# A nanobody against a Sphingomonas jejuensis sorting domain protein

A phenylalanine on a target loop, surrounded by side chains from all three CDRs of the starting nanobody, was the most distinctive residue of this site. The target was the PEPxxWA-CTERM sorting domain-containing protein from Sphingomonas jejuensis. All structures and binding effects described here were computed, and none should be taken as an experimental result.

Target sequence: MIRTIALAATLLASATSANAAVTITRVGDAYSNANGGQNIIFRNDFNTSQEQSQVTGTGFLFRNVTDQFGAMPAPGNPSGSTANQYLSVLGGGTATLAINPALNINSFMIDIGSIDSYNDLTITFNGAASQTFTGGQLLALSGIQGPANGDQVSSRTNGRFMFAGVQGFSSVTFASGQNSFEIDNFRAAVPEPATWAMMIAGFGMVGAGMRRRRASGQVAFA

Starting nanobody: QVQLQESGGGLVQSGGSLRLSCAASRNISDFVAIGWYRQAPGNQRELVASIFGNGFLEYVDSVKGRFTISRDIAENTVYLQMNSLNPEDTAVYYCKGDEIEGHQLAEYWGKGTQVTVSS

A model of the two together, with the target as the first chain:
Amino acid sequence: MIRTIALAATLLASATSANAAVTITRVGDAYSNANGGQNIIFRNDFNTSQEQSQVTGTGFLFRNVTDQFGAMPAPGNPSGSTANQYLSVLGGGTATLAINPALNINSFMIDIGSIDSYNDLTITFNGAASQTFTGGQLLALSGIQGPANGDQVSSRTNGRFMFAGVQGFSSVTFASGQNSFEIDNFRAAVPEPATWAMMIAGFGMVGAGMRRRRASGQVAFA
Amino acid sequence: QVQLQESGGGLVQSGGSLRLSCAASRNISDFVAIGWYRQAPGNQRELVASIFGNGFLEYVDSVKGRFTISRDIAENTVYLQMNSLNPEDTAVYYCKGDEIEGHQLAEYWGKGTQVTVSS
């Protein structure tokens, strides 16, 4: 009886975790302030040697120009700063950004440029299970119509994309069959504390109830 | 120290052919890209053709079907076969090699070889 209740609760938690599909949403233009309504607790902009050292693998570059080795995600950095660098994964390359699993991350965002059918994004969970999306799947899951054709200026193939339902992920890996897969401005997020919003509303209702009961001569919520 | 030495340029009549060579002082399989750029007087240097480390080839549209890039890894040499030349192909042709160093590009340029196509 008690074991059955605990198993049912475990199955619900596991089903939520294991059956939650990764959802992908285009939340804005690349280099915008869009954060998908998320509480950002970790970022990597690929601009400093410290940030760049967190990326492992082979066949990738940090670039600040558009050429045969990559295109800065459109519309580009609005400030025009040449200090802005993006990650370019070349054909046959792989680049992995690990995340500390103790951060309880449930979503992340990245700026993606020039999404092409040979761009592959892999999310790895707890170092074991993984899920891979092609460029076509990235667009399809974000609700964007048409092919992943590598267009360097279209808002269809360039933007800030949010990946939700990623509880327990330990890394993201970018790979490309041809030049190139372009990424910038990694952001990882935790859930907004809906509990605080509910507690604030609850305290407000208790306070209103106490005022009404005092006016009626009843002790409300002491 | 990387050195790239071009050869095979010259004067040719319209419709003719030339073959450019780029000899490298080190193993060309170490480059993430090696290929050819050109610069006509008064213009910016432009890509002509490249071979990427994975073997993928890239050409500018104006030379597709006329030019062929190839490499001989054993000879550390990259070639540009240029057929059906026209006067708009007149330029200095540069060999360029690119390596990854610390996940940045290190670029190496040859001194260039003149190609002149007469009418």

Residues were numbered sequentially along each chain, without an antibody numbering scheme. The phenylalanine was target F69, and binder V32, A33, F52, D98 and L105 lay against it. Its neighbor Q68 touched binder F52 and formed hydrogen bonds with binder S50 and E58. CDR3 ran along the target strand from F60 to R63, where binder H103 paired backbone to backbone with target F62.

## CDR3 and CDR2 around the target loop and strand

The first mutant combined D98→Y and Q104→Y in CDR3 and was predicted to be neutral. Binder Y98 rested on target F69, as the aspartate had. Binder Y104 kept the hydrogen bond to target Q85, added one to Q52 and leaned on F62. However, binder E58 lost its bond to target Q68, and binder L105 left target R63. Gains and losses may have cancelled, and the starting design remained the current lead.

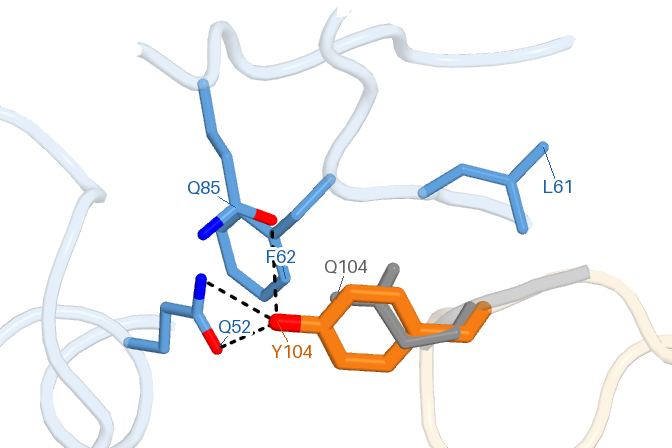
Binder Q104→Y beside target Q52, F62 and Q85, with the old side chain in gray, the new one in orange and target residues in blue. Throughout, dashed lines are the polar contacts of just the one model drawn; a bond that most other predictions lack is treated as absent in the text.

Pairing S50→K in CDR2 with L105→Y in CDR3 was predicted to be severely damaging. The small serine had bonded to target Q68, and the leucine had fitted among target L61, R63 and F69. The mutant could not be placed reliably on the target. Either larger side chain might have crowded the interface, but their effects could not be separated.

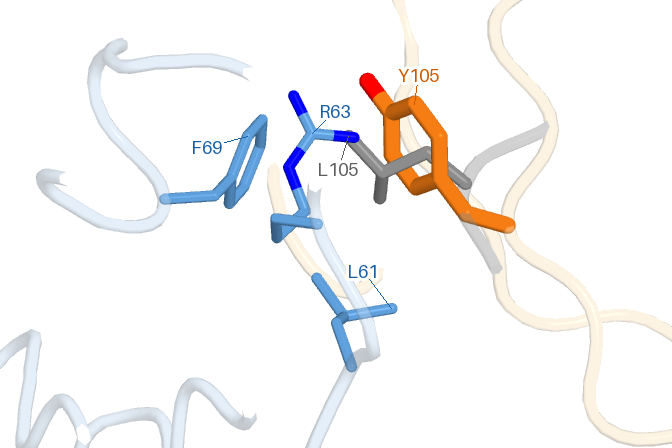
Binder L105→Y, laid onto the earlier design's pose, with target L61, R63 and F69.

With F56→Y in CDR2 and I100→E in CDR3, predicted affinity increased, and this mutant became the current lead. Binder F56 had touched target Q178, whereas Y56 found no steady partner. Binder I100 had sat against target G59 and L61, whereas E100 only grazed F60 and L61. Binder Q104 gained a hydrogen bond to Q52 on a target helix. That bond may have contributed, but the thinner contacts at the mutated positions did not explain the gain.

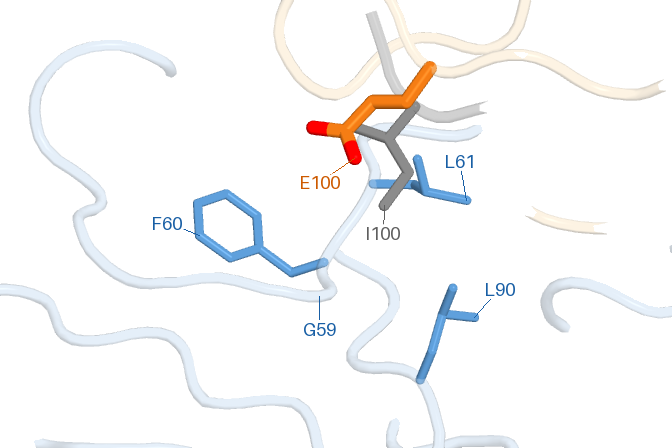
Binder I100→E near target G59, F60, L61 and L90.

The single CDR2 mutation F52→L was computed to be unfavorable and was dropped. In the current lead, the binder's ring lay across target Q68, F69 and N179. Leucine only brushed Q68 and N179 and no longer reached F69. Binder E100 settled onto target L61, but binder Q104 lost its bond to target Q52. A broad aromatic face probably covered this loop better than a branched aliphatic group could.

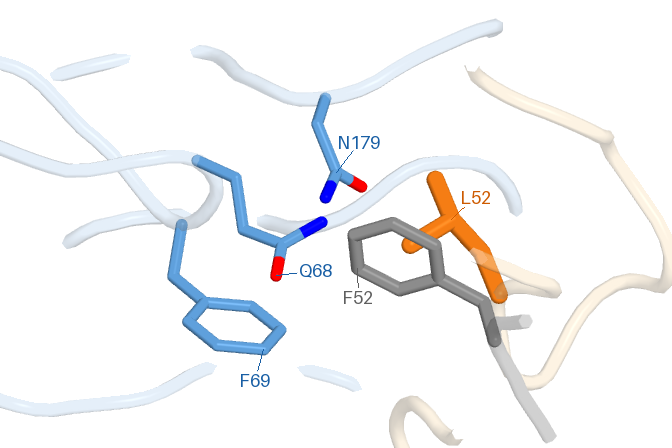
Binder F52→L with target Q68, F69 and N179.

## CDR3 along the target strand

Predicted affinity decreased when the reversion E100→I was combined with H103→F. Binder H103 had nestled against target F60 and F62 and hydrogen-bonded to the F60 backbone. Phenylalanine kept that packing and the backbone pairing with F62, and also reached target Q52 and S53, but its ring could not make the bond to F60. Binder I100 met target G59 and F60. Elsewhere, binder V32 gained target L90, and binder N54 gained target G91 and a bond to the G177 backbone, while binder Q104 and L105 lost target Q52 and R63, respectively. The new contacts apparently did not repay the losses, and the current lead stayed.

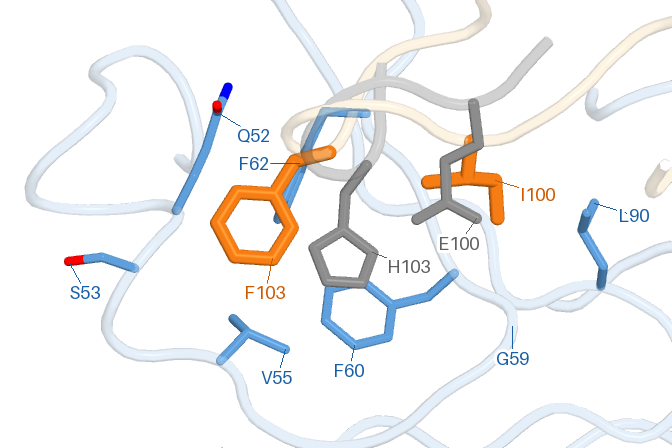
Binder H103→F and E100→I with target Q52, S53, G59, F60 and F62.

On its own, H103→F was predicted to be strongly deleterious. No dependable bound arrangement emerged, so there were no new contacts to inspect. This mutant isolated the histidine and suggested that its polar ring, able to bond to the target F60 backbone, supplied something phenylalanine lacked. Why the penalty was milder alongside binder I100 was unclear.

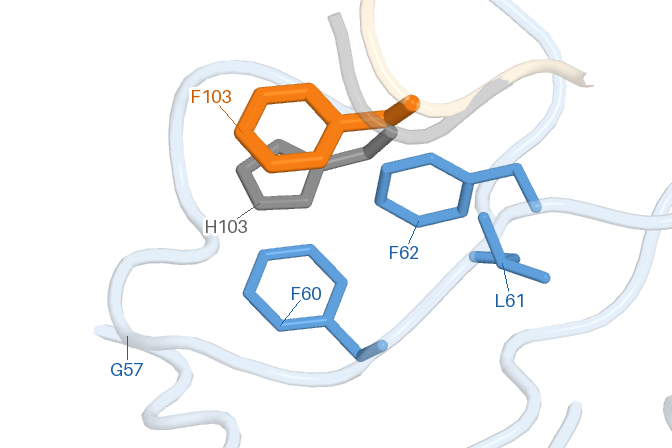
Binder H103→F with target G57, F60, L61 and F62.

## The binder surface facing target Q68 and F69

A33→P in CDR1 together with E58→H in CDR2 was expected to hurt badly. In the current lead, binder A33 sat against target F69 and binder E58 made only glancing contact with target Q68. The mutant's position on the target was too uncertain to read. Proline may have distorted the binder backbone beside the target ring, although the histidine could also have been responsible.

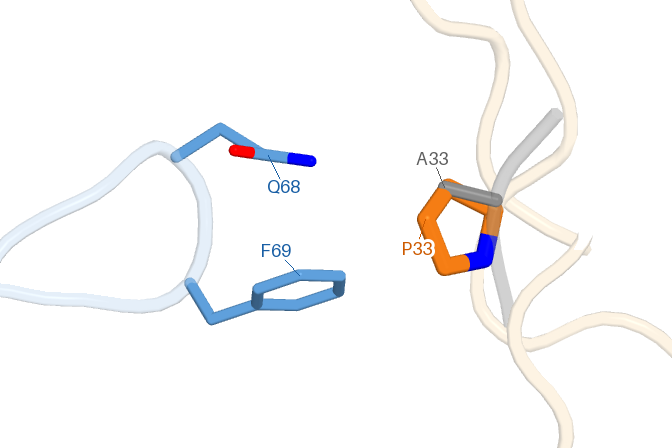
Binder A33→P beside target Q68 and F69.

The CDR3 pair D98→Y and G102→E was predicted to be beneficial, and both mutations entered the current lead. Binder Y98 kept the contact with target F69 and added a hydrogen bond to Q68, as suits an aromatic ring tipped with a hydroxyl. Position 102 had no lasting target contact before or after. In CDR2, N54 gained a hydrogen bond to target N179, and Y56 came to rest on the same residue. The tyrosine was the more visible explanation, but it was not isolated, and it had been part of a neutral pair earlier.

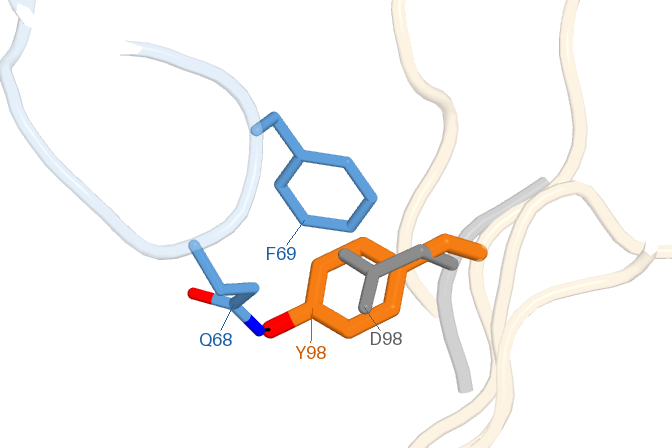
Binder D98→Y beside target Q68 and F69.

Predicted affinity decreased sharply with S50→P and the reversion Y98→D. Proline lost the serine's light touch on target Q68, and aspartate stayed against target F69 without bonding to Q68. Binder N54 and Y56 both let go of target N179. This fitted a useful role for the tyrosine, though a proline at the base of CDR2 could have carried its own cost.

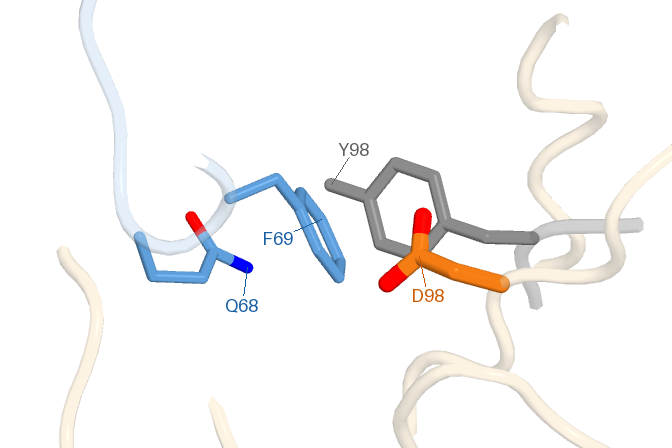
Binder Y98→D with target Q68 and F69.

The double reversion Y98→D and E100→I was computed to be highly unfavorable. Binder I100 regained target G59 and L61, where glutamate had only skimmed L61, and binder S50 bonded to target Q68. Binder D98 still touched target F69 but lacked the tyrosine's bond to Q68. The CDR2 contacts with target N179 disappeared again, as did the bond from binder Q104 to target Q52. Restored hydrophobic packing seemed a poor trade for these largely polar interactions.

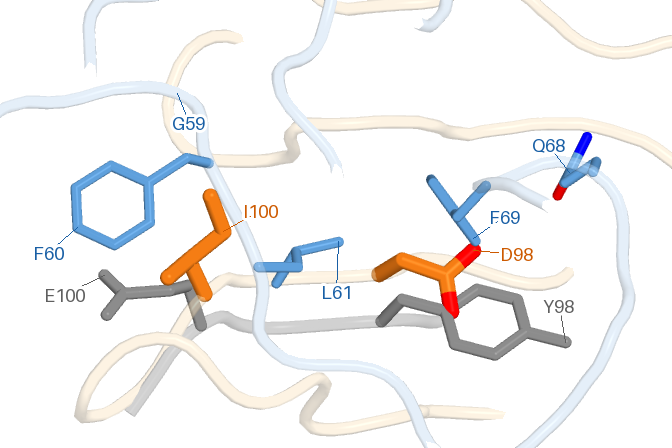
Binder Y98→D and E100→I with target G59, F60, L61, Q68 and F69.

A mutant carrying V32→T in CDR1 and Y98→R in CDR3 was predicted to be very damaging, leaving the current lead unchanged. Both original side chains had lain against target F69, and the tyrosine had also bonded to Q68. The mutant gave no trustworthy complex. Placing a hydroxyl and a long, charged side chain around the target's nonpolar ring may have spoiled its enclosure.

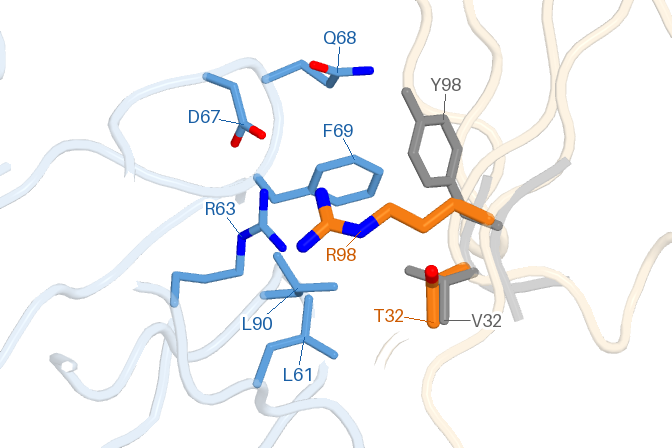
Binder Y98→R and V32→T, laid onto the earlier design's pose, with target L61, R63, D67, Q68, F69 and L90.

## The strand contacts and the edge of CDR2

H103→W in CDR3 was expected to hurt greatly and was not kept. Like phenylalanine, tryptophan retained the packing against target F60 and F62 and the backbone pairing, and extended to target Q52 and S53. It too lacked the bond to the F60 backbone. Binder N54 and Q104 also lost their bonds to target N179 and Q52, respectively. Tryptophan has a ring NH, so the likely problem was the size and geometry of the ring that carried it.

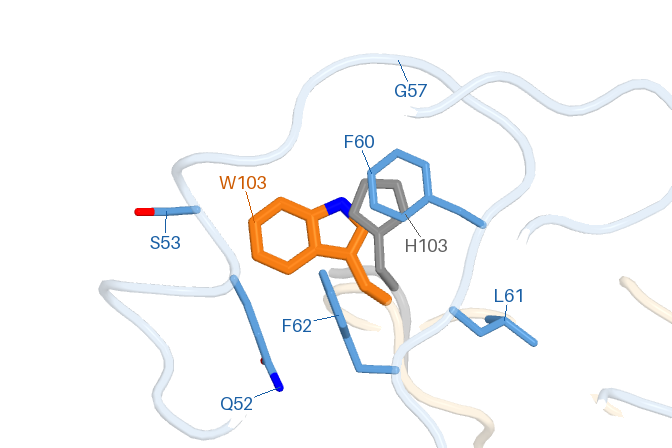
Binder H103→W among target Q52, S53, F60 and F62.

At the edge of CDR2, E58→P was predicted to be advantageous, giving a new current lead. Proline, like glutamate, scarcely met target Q68. The contact changes lay elsewhere: binder framework residue L47 moved against Q68, binder S50 hydrogen-bonded to it, and binder E100 closed onto target L61. Proline may have acted indirectly, by restraining the backbone or removing an unhelpful charge.

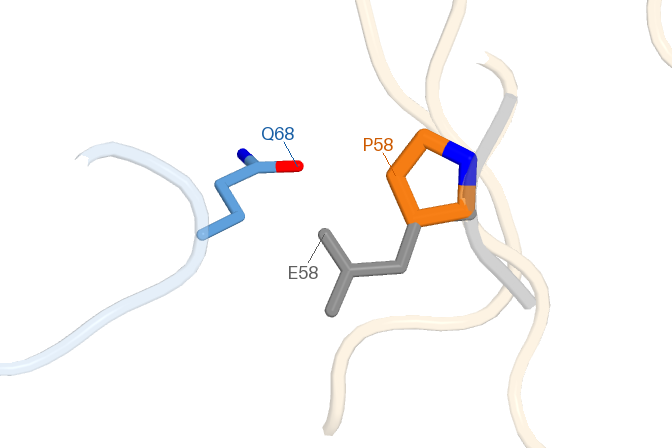
Binder E58→P next to target Q68.

Combining P58→D with L105→M in CDR3 was computed to be strongly unfavorable. Aspartate remained at the fringe of target Q68, and methionine touched target L61, R63 and F69, as leucine had. Only the bond from binder N54 to target N179 was lost, which hardly explained so large an effect. The returning charge or the greater flexibility at either position might have mattered.

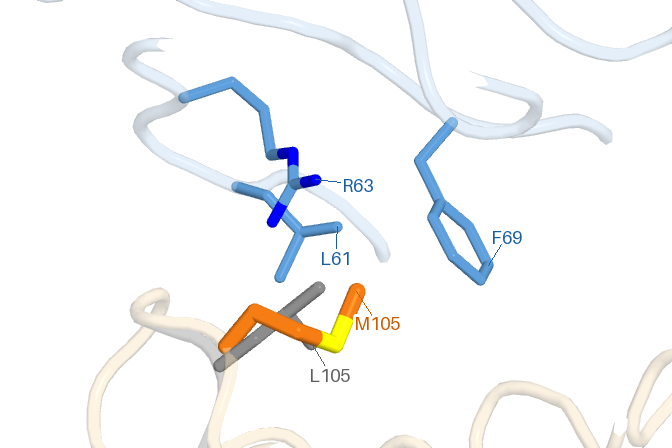
Binder L105→M with target L61, R63 and F69.

## The whole interface

The best design was the E58→P mutant, which differed from the start by F56→Y, E58→P, D98→Y, I100→E and G102→E. Together these were predicted to be highly beneficial. The interface was modelled with confidence and also included a hydrogen bond from binder framework residue Y37 to target Q68.

Final nanobody: QVQLQESGGGLVQSGGSLRLSCAASRNISDFVAIGWYRQAPGNQRELVASIFGNGYLPYVDSVKGRFTISRDIAENTVYLQMNSLNPEDTAVYYCKGYEEEEHQLAEYWGKGTQVTVSS

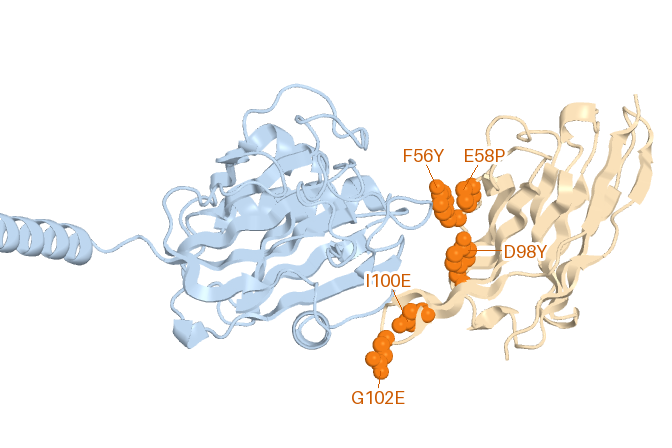
The final complex, with the target in pale blue, the binder in pale orange and side chains that differ from the start as orange spheres.

The predictions favored a binder that enclosed target F69 with compact V32 and A33, aromatic F52 and Y98, and aliphatic L105, while offering target Q68 the hydroxyls of Y37, S50 and Y98. Along the strand they favored histidine at binder 103, bonded to the target backbone, with Q104 reaching target Q52 and Q85. At the margins, the preferred design placed binder N54 and Y56 against target N179 and carried proline at 58 and glutamates at 100 and 102, although only the proline's benefit was shown alone.

The predictions argued most directly against leucine at binder 52 and larger aromatics at 103. Evidence from pairs also discouraged proline at 33 or 50, positive charge at 50 or 98, aspartate at 58 or 98, and replacing L105. Added packing alone was a poor guide, since several mutants gained it while losing hydrogen bonds, and their predicted affinity decreased.